The target is a nucleotidyltransferase domain-containing protein from Bacillota.

Target sequence: MNHLLHVDDKLPLLPALFARYPEIVAVFLFGSYGTEYQHPGSDIDLAVYFSRQVSLALEADLLGEICDILRTDRVDLVNLNKAPLPLQFKAVSQGRLIYEADYIATCDYIESLLKQYHDFAIDLAFFYRDYDLALKEAIRENGG

Starting minibinder sequence: SKEEAKTRARRIVYFMAKKGFIEKELYRQIMSAIRAGDYKTAYELSFQLKTENVSEDVRELMQLYKDNLQIASQ

Predicted starting complex, target first:
Amino acid sequence: MNHLLHVDDKLPLLPALFARYPEIVAVFLFGSYGTEYQHPGSDIDLAVYFSRQVSLALEADLLGEICDILRTDRVDLVNLNKAPLPLQFKAVSQGRLIYEADYIATCDYIESLLKQYHDFAIDLAFFYRDYDLALKEAIRENGG
Amino acid sequence: SKEEAKTRARRIVYFMAKKGFIEKELYRQIMSAIRAGDYKTAYELSFQLKTENVSEDVRELMQLYKDNLQIASQ
Repeated sequence: MNHLLHVDDKLPLLPALFARYPEIVAVFLFGSYGTEYQHPGSDIDLAVYFSRQVSLALEADLLGEICDILRTDRVDLVNLNKAPLPLQFKAVSQGRLIYEADYIATCDYIESLLKQYHDFAIDLAFFYRDYDLALKEAIRENGG
Repeated sequence: SKEEAKTRARRIVYFMAKKGFIEKELYRQIMSAIRAGDYKTAYELSFQLKTENVSEDVRELMQLYKDNLQIASQ
């Protein structure tokens, strides 16, 4: 039976864990946990920005330790260094920063992400506008 | 140690399941063995992991998993 997650008393324990990983630059809590949209099926979504590429073994250790601290397996861990741009933007824009080891690196990452996502969103809008215009032209020529 | 290997193997197989690196039925069989404390069976089952079309880093993770299960099964 799924139940509404309650980990607010355990979340403050996570910074001490993150501090043991020198590769971690910043961690964001995002998704529905702690919002009005949280429901019994909601997981805890955490996104980590690393200073460099890390092994899958490190990610597995980190996830396991987070689950141990939060006393739940209902945790998703996103590696921001590997995530698609829309997921990175979601984590940063909708989430909140719960741990930061390097202020300048975190600010640089966010700035770069926002510039990249802005350019991505512009390119996507142009693609759909051009497709939509081509479809409207085809319909006009065929149906009048 | 043997206890450290058990912990690490459980964490790795859980991570692989979350990332979709392991088939759901195989994961269930492995976890059933681990819950029973039967790390020898979990080790034998680990050879059913499909390695043909996985990236090098995933293959290395699978090997690390098998290594820890081997230690845990002793």

All structures and outcomes described here were computed, and none was measured by experiment.

The first variant, L61S, changed a leucine in the binder's fourth helix that rested against target Leu56 and Ala57. Versus the starting design, which served as the template, it was predicted to bind far more weakly. No reliable bound structure emerged. Serine was probably too small and polar to cover this nonpolar patch.

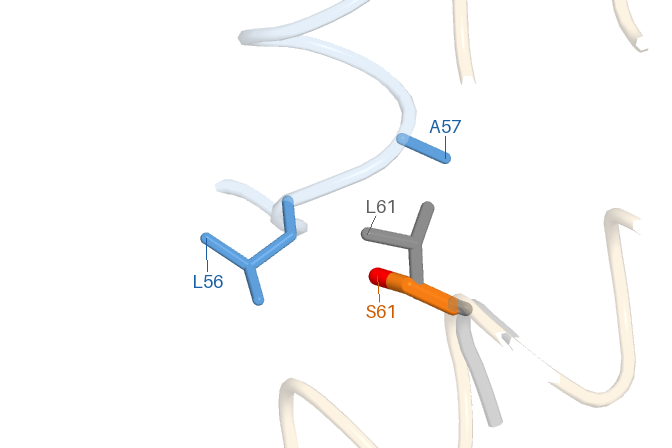
L61S beside target Leu56 and Ala57, with the old side chain gray, the new one orange and target residues blue. In every panel, a dashed line is a polar contact in that particular model; the text counts only contacts that most of the models share.

L64Y replaced a leucine on the same helix that only grazed target Ala57. Its computed binding was about on par with that of the template, which was kept. The tyrosine settled against Ala57, but binder Arg8 lost its salt bridge to target Asp61, so gain and loss may have cancelled.

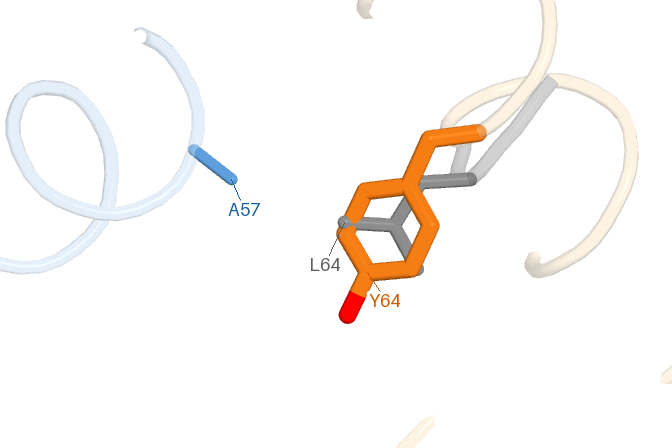
L64Y beside target Ala57.

I30S changed an isoleucine in the binder's second helix that had no lasting contact with the target. This variant was predicted to engage the target more strongly than the template did, and it became the new template. The serine made no lasting contact either, so the contacts did not explain the gain.

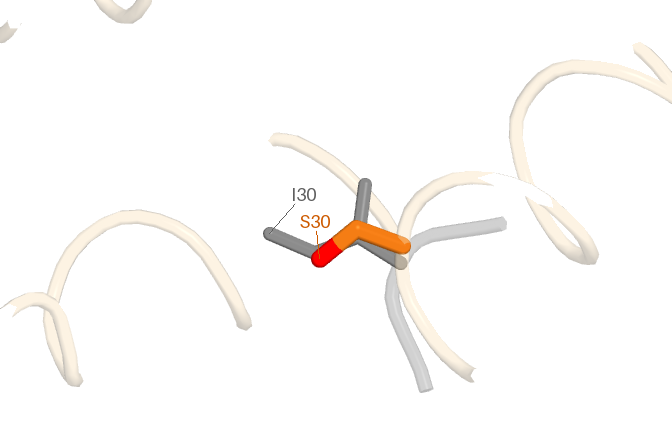
I30S, with no target residue near enough to draw.

R11Y replaced an arginine in the binder's first helix that lay against target Gly64 and Glu65 and formed a salt bridge with Asp68. Versus the template, the variant was predicted to bind tighter, and the change was carried forward. The tyrosine lay across target Asp61, Gly64, Glu65 and Asp68 and hydrogen-bonded to Asp68. Glycine leaves a shallow hollow on a helix surface, which a flat ring probably covered well.

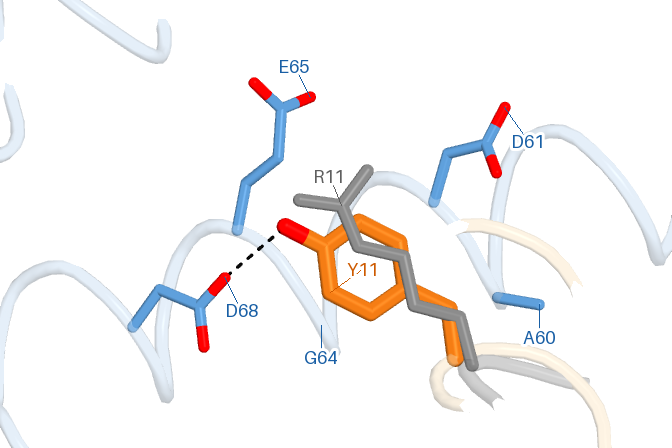
R11Y among target Ala60, Asp61, Gly64, Glu65 and Asp68.

One turn along the binder helix, F15M replaced a phenylalanine that touched target Leu56, Glu59 and Ala60. Modelled binding was far weaker than that of the template. Methionine kept those neighbors and also reached target Leu63, so lost contacts were not the explanation. A flexible chain may have filled the space less well than a rigid ring.

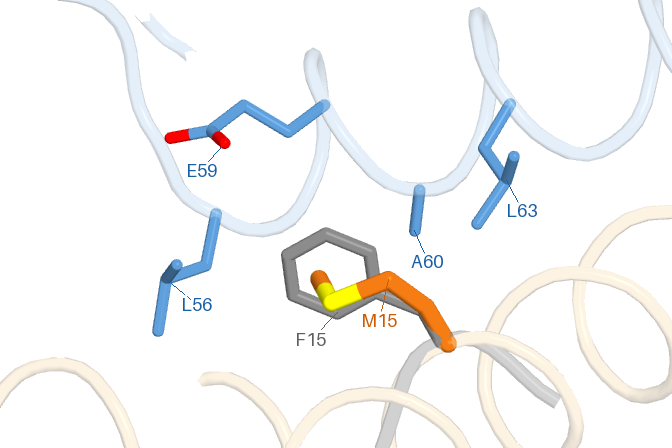
F15M among target Leu56, Glu59, Ala60 and Leu63.

D57V changed an aspartate in the binder's fourth helix that leaned on target Leu56. The variant was predicted to engage the target far less strongly than the template did, and it could not be placed with confidence. Valine might seem a natural partner for leucine, but the aspartate may have had a role that its contact did not reveal, such as stabilizing its own helix.

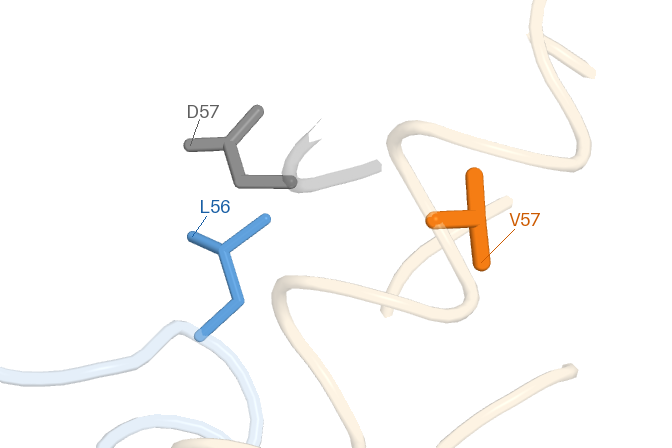
D57V laid onto the template's pose, beside target Leu56.

F15Y added a hydroxyl to the binder ring that sat against target Leu56, Glu59 and Ala60. Variant and template were predicted to bind about the same, and phenylalanine stayed. Tyrosine preserved the packing and added a hydrogen bond to Glu59. The ring seemed to be what mattered, perhaps because the new bond only replaced bonds to water.

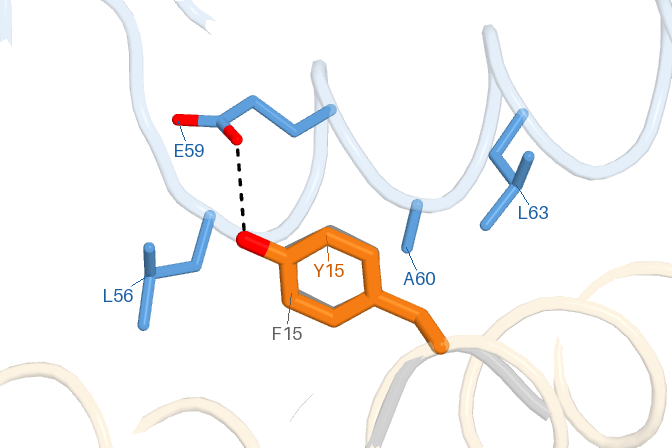
F15Y among target Leu56, Glu59, Ala60 and Leu63.

Y11M replaced the binder tyrosine that covered target Asp61, Gly64, Glu65 and Asp68. Computed binding was much weaker than that of the template, and no dependable binding arrangement was found. Methionine offered neither the tyrosine's flat face nor the earlier arginine's charge, which may explain the loss.

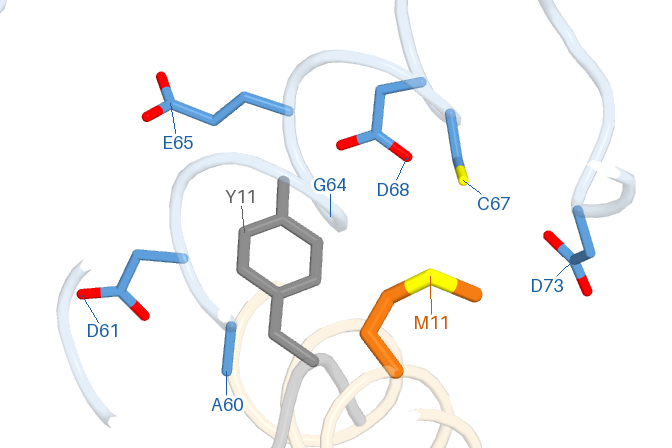
Y11M with nearby target residues including Asp61, Gly64, Glu65 and Asp68.

F15R put arginine in place of the binder phenylalanine next to target Leu56, Glu59 and Ala60. In the prediction, this variant engaged the target far less strongly than the template did. Its position on the target was uncertain. Although Glu59 offered an opposite charge, that apparently could not make up for losing a ring in largely nonpolar surroundings.

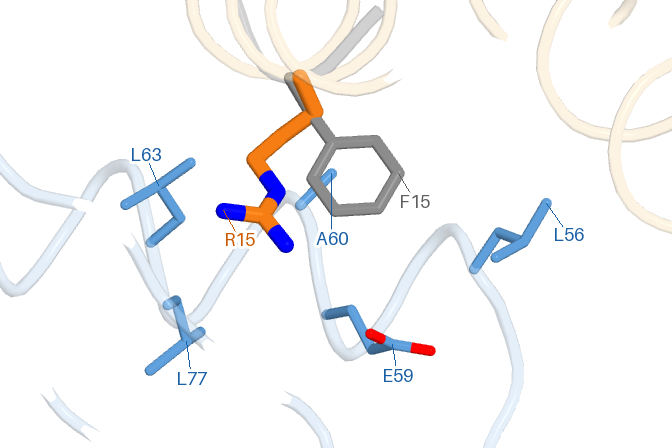
F15R laid onto the template's pose, near target Leu56, Glu59, Ala60, Leu63 and Leu77.

S73I changed a serine near the binder's C-terminus that made no consistent contact with the target. Versus the template, predicted binding was about the same, and the change was not kept. The isoleucine also stayed off the interface, which probably explains the lack of effect.

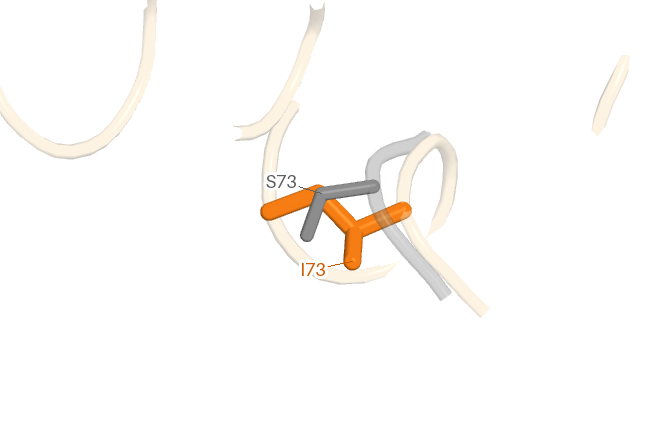
S73I, with no target residue near enough to draw.

D57Y placed an aromatic ring where the binder's aspartate met target Leu56. Expected binding was far weaker than that of the template, with no trustworthy model of the complex. Since valine had fared similarly, this position seemed to prefer a small, charged side chain, although the Leu56 contact alone did not show why.

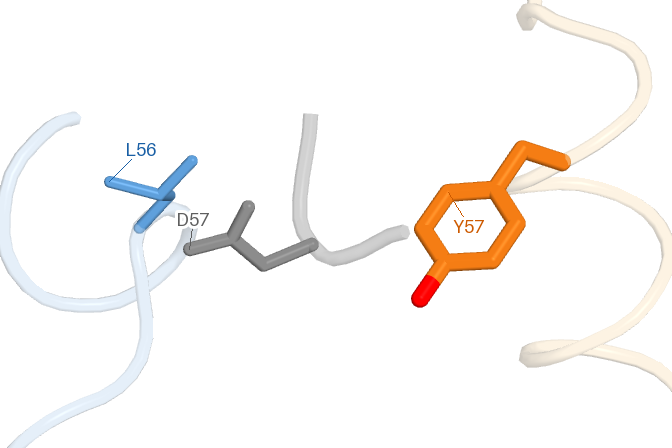
D57Y laid onto the template's pose, beside target Leu56.

L61E exchanged the binder leucine on target Leu56 and Ala57 for glutamate. The variant was computed to engage the target much less strongly than the template did. Glutamate still touched both residues and hydrogen-bonded to the backbone of Ala57. Partly burying a charge probably cost more than that bond returned, and, as with serine, the patch lost its hydrophobic partner.

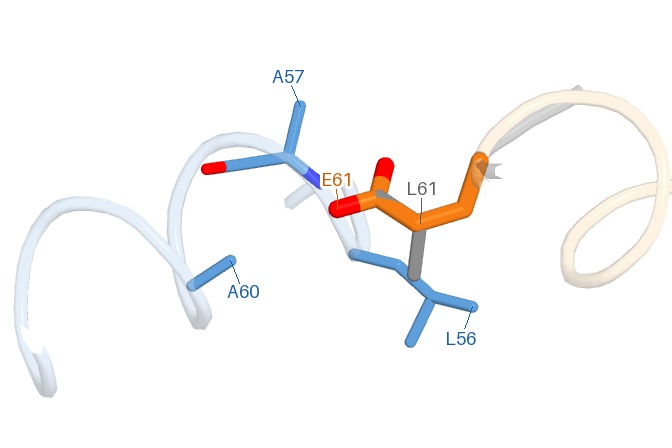
L61E beside target Leu56, Ala57 and Ala60.

Y11T put a short, branched side chain in place of the binder tyrosine spanning target Asp61, Gly64, Glu65 and Asp68. Set against the template, the variant was predicted to bind far more weakly. Threonine reached only target Ala60, while binder Phe15 gained contact with target Leu63. The threonine was probably too short to cover the surface around Gly64.

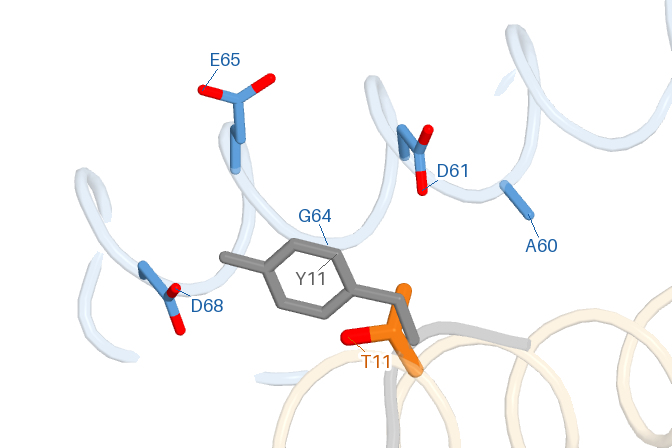
Y11T among target Ala60, Asp61, Gly64, Glu65 and Asp68.

Y14L changed a tyrosine in the binder's first helix that touched target Leu63, Cys67 and Asp73 and hydrogen-bonded to the Asp73 backbone. Predicted binding was stronger than that of the template, and this variant took its place. Leucine kept the contacts with Cys67 and Asp73 without the hydrogen bond. Binder Lys18 now bonded to that backbone, and binder Phe15 reached target Leu63, so the smaller residue may have let its neighbors fit more closely.

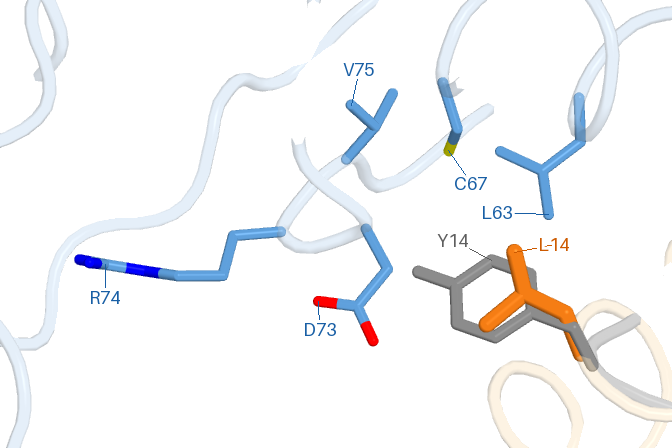
Y14L among target Leu63, Cys67, Asp73, Arg74 and Val75.

Y11F removed the hydroxyl from binder Tyr11, which lay over target Asp61, Gly64, Glu65 and Asp68 and hydrogen-bonded to the last of these. The variant was modelled to engage the target about as strongly as the template did, and tyrosine was retained. Phenylalanine kept the packing without the hydrogen bond, and binder Lys18 lost its salt bridge to target Asp76. This suggested that the ring mattered more than the hydroxyl.

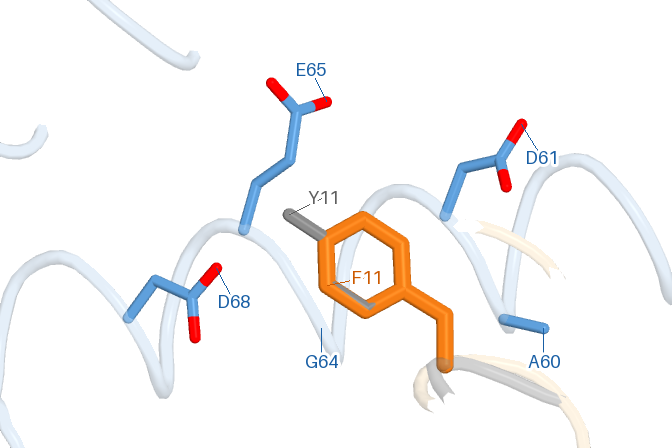
Y11F among target Ala60, Asp61, Gly64, Glu65 and Asp68.

Y11I swapped the same tyrosine, with its contacts around target Gly64, for isoleucine. Versus the template, this variant was predicted to bind much more weakly. Isoleucine touched only target Ala60 and Gly64. Binder Phe21 gained contact with target Leu56, but binder Leu14 and Leu61 parted from target Cys67 and Ala57, respectively. A branched side chain may have sat poorly in the hollow and shifted the binder.

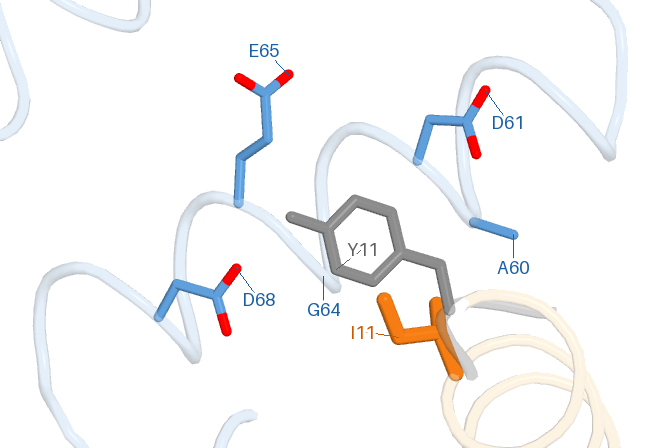
Y11I among target Ala60, Asp61, Gly64, Glu65 and Asp68.

Y11H introduced a smaller, polar ring where the tyrosine met target Asp61, Gly64, Glu65 and Asp68. Its computed binding was roughly on par with that of the template, which stayed unchanged. Histidine lay against Gly64 and Glu65 and hydrogen-bonded to Asp68 and the Gly64 backbone, while binder Lys19 lost its bond to the backbone of target Leu77. A flat shape thus seemed to count for more here than hydrophobicity.

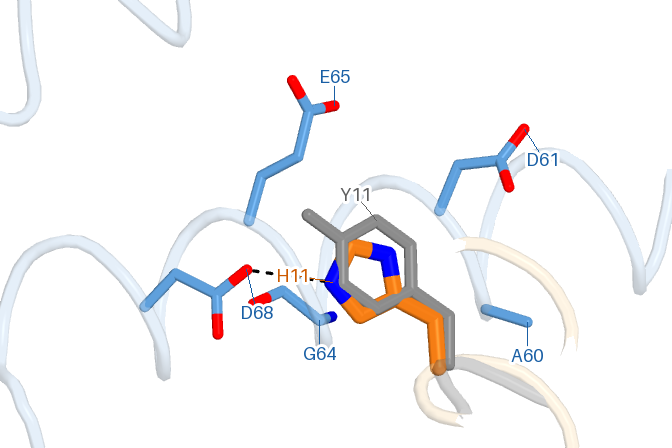
Y11H among target Ala60, Asp61, Gly64, Glu65 and Asp68.

The best design overall was R11Y/Y14L/I30S. It had a confidently modelled interface and was predicted to bind far more strongly than the starting design.

Final sequence: SKEEAKTRARYIVLFMAKKGFIEKELYRQSMSAIRAGDYKTAYELSFQLKTENVSEDVRELMQLYKDNLQIASQ

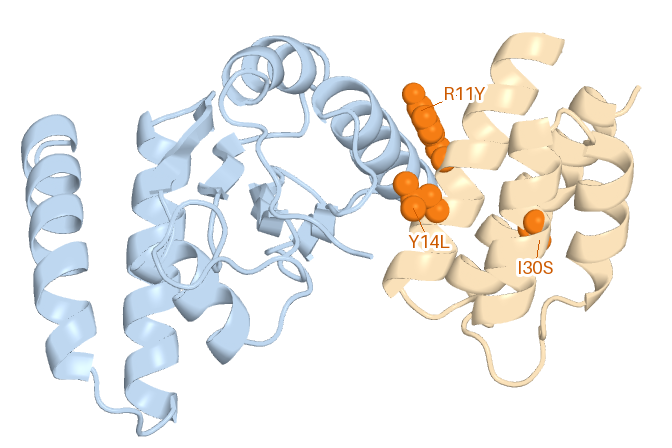
The whole final complex, with the target pale blue, the binder pale orange and the R11Y/Y14L/I30S side chains as orange spheres.

For this target, the predictions favored a binder that fitted closely along the target helix from Leu56 to Asp68. Binder position 11 did best with a flat ring over target Gly64, whether tyrosine, phenylalanine or histidine. Position 15 called for phenylalanine or tyrosine, and position 14 did better with leucine than with tyrosine. Near target Leu56, the preferred binder residues were hydrophobic Leu61 and small, charged Asp57. Away from the interface, binder Ser30 was favored for reasons that remained unclear.

Around this core, binder Arg8, Arg10 and Lys18 paired with target Asp61, Asp68 and Asp76, respectively, and binder Lys18 and Lys19 hydrogen-bonded to the target backbone, although no variant tested these residues directly. The predictions argued against methionine or short, branched residues at binder position 11, losing the ring at 15, valine or tyrosine at 57, and polar or charged residues at 61. An added hydrogen bond was not by itself a sign of better predicted binding.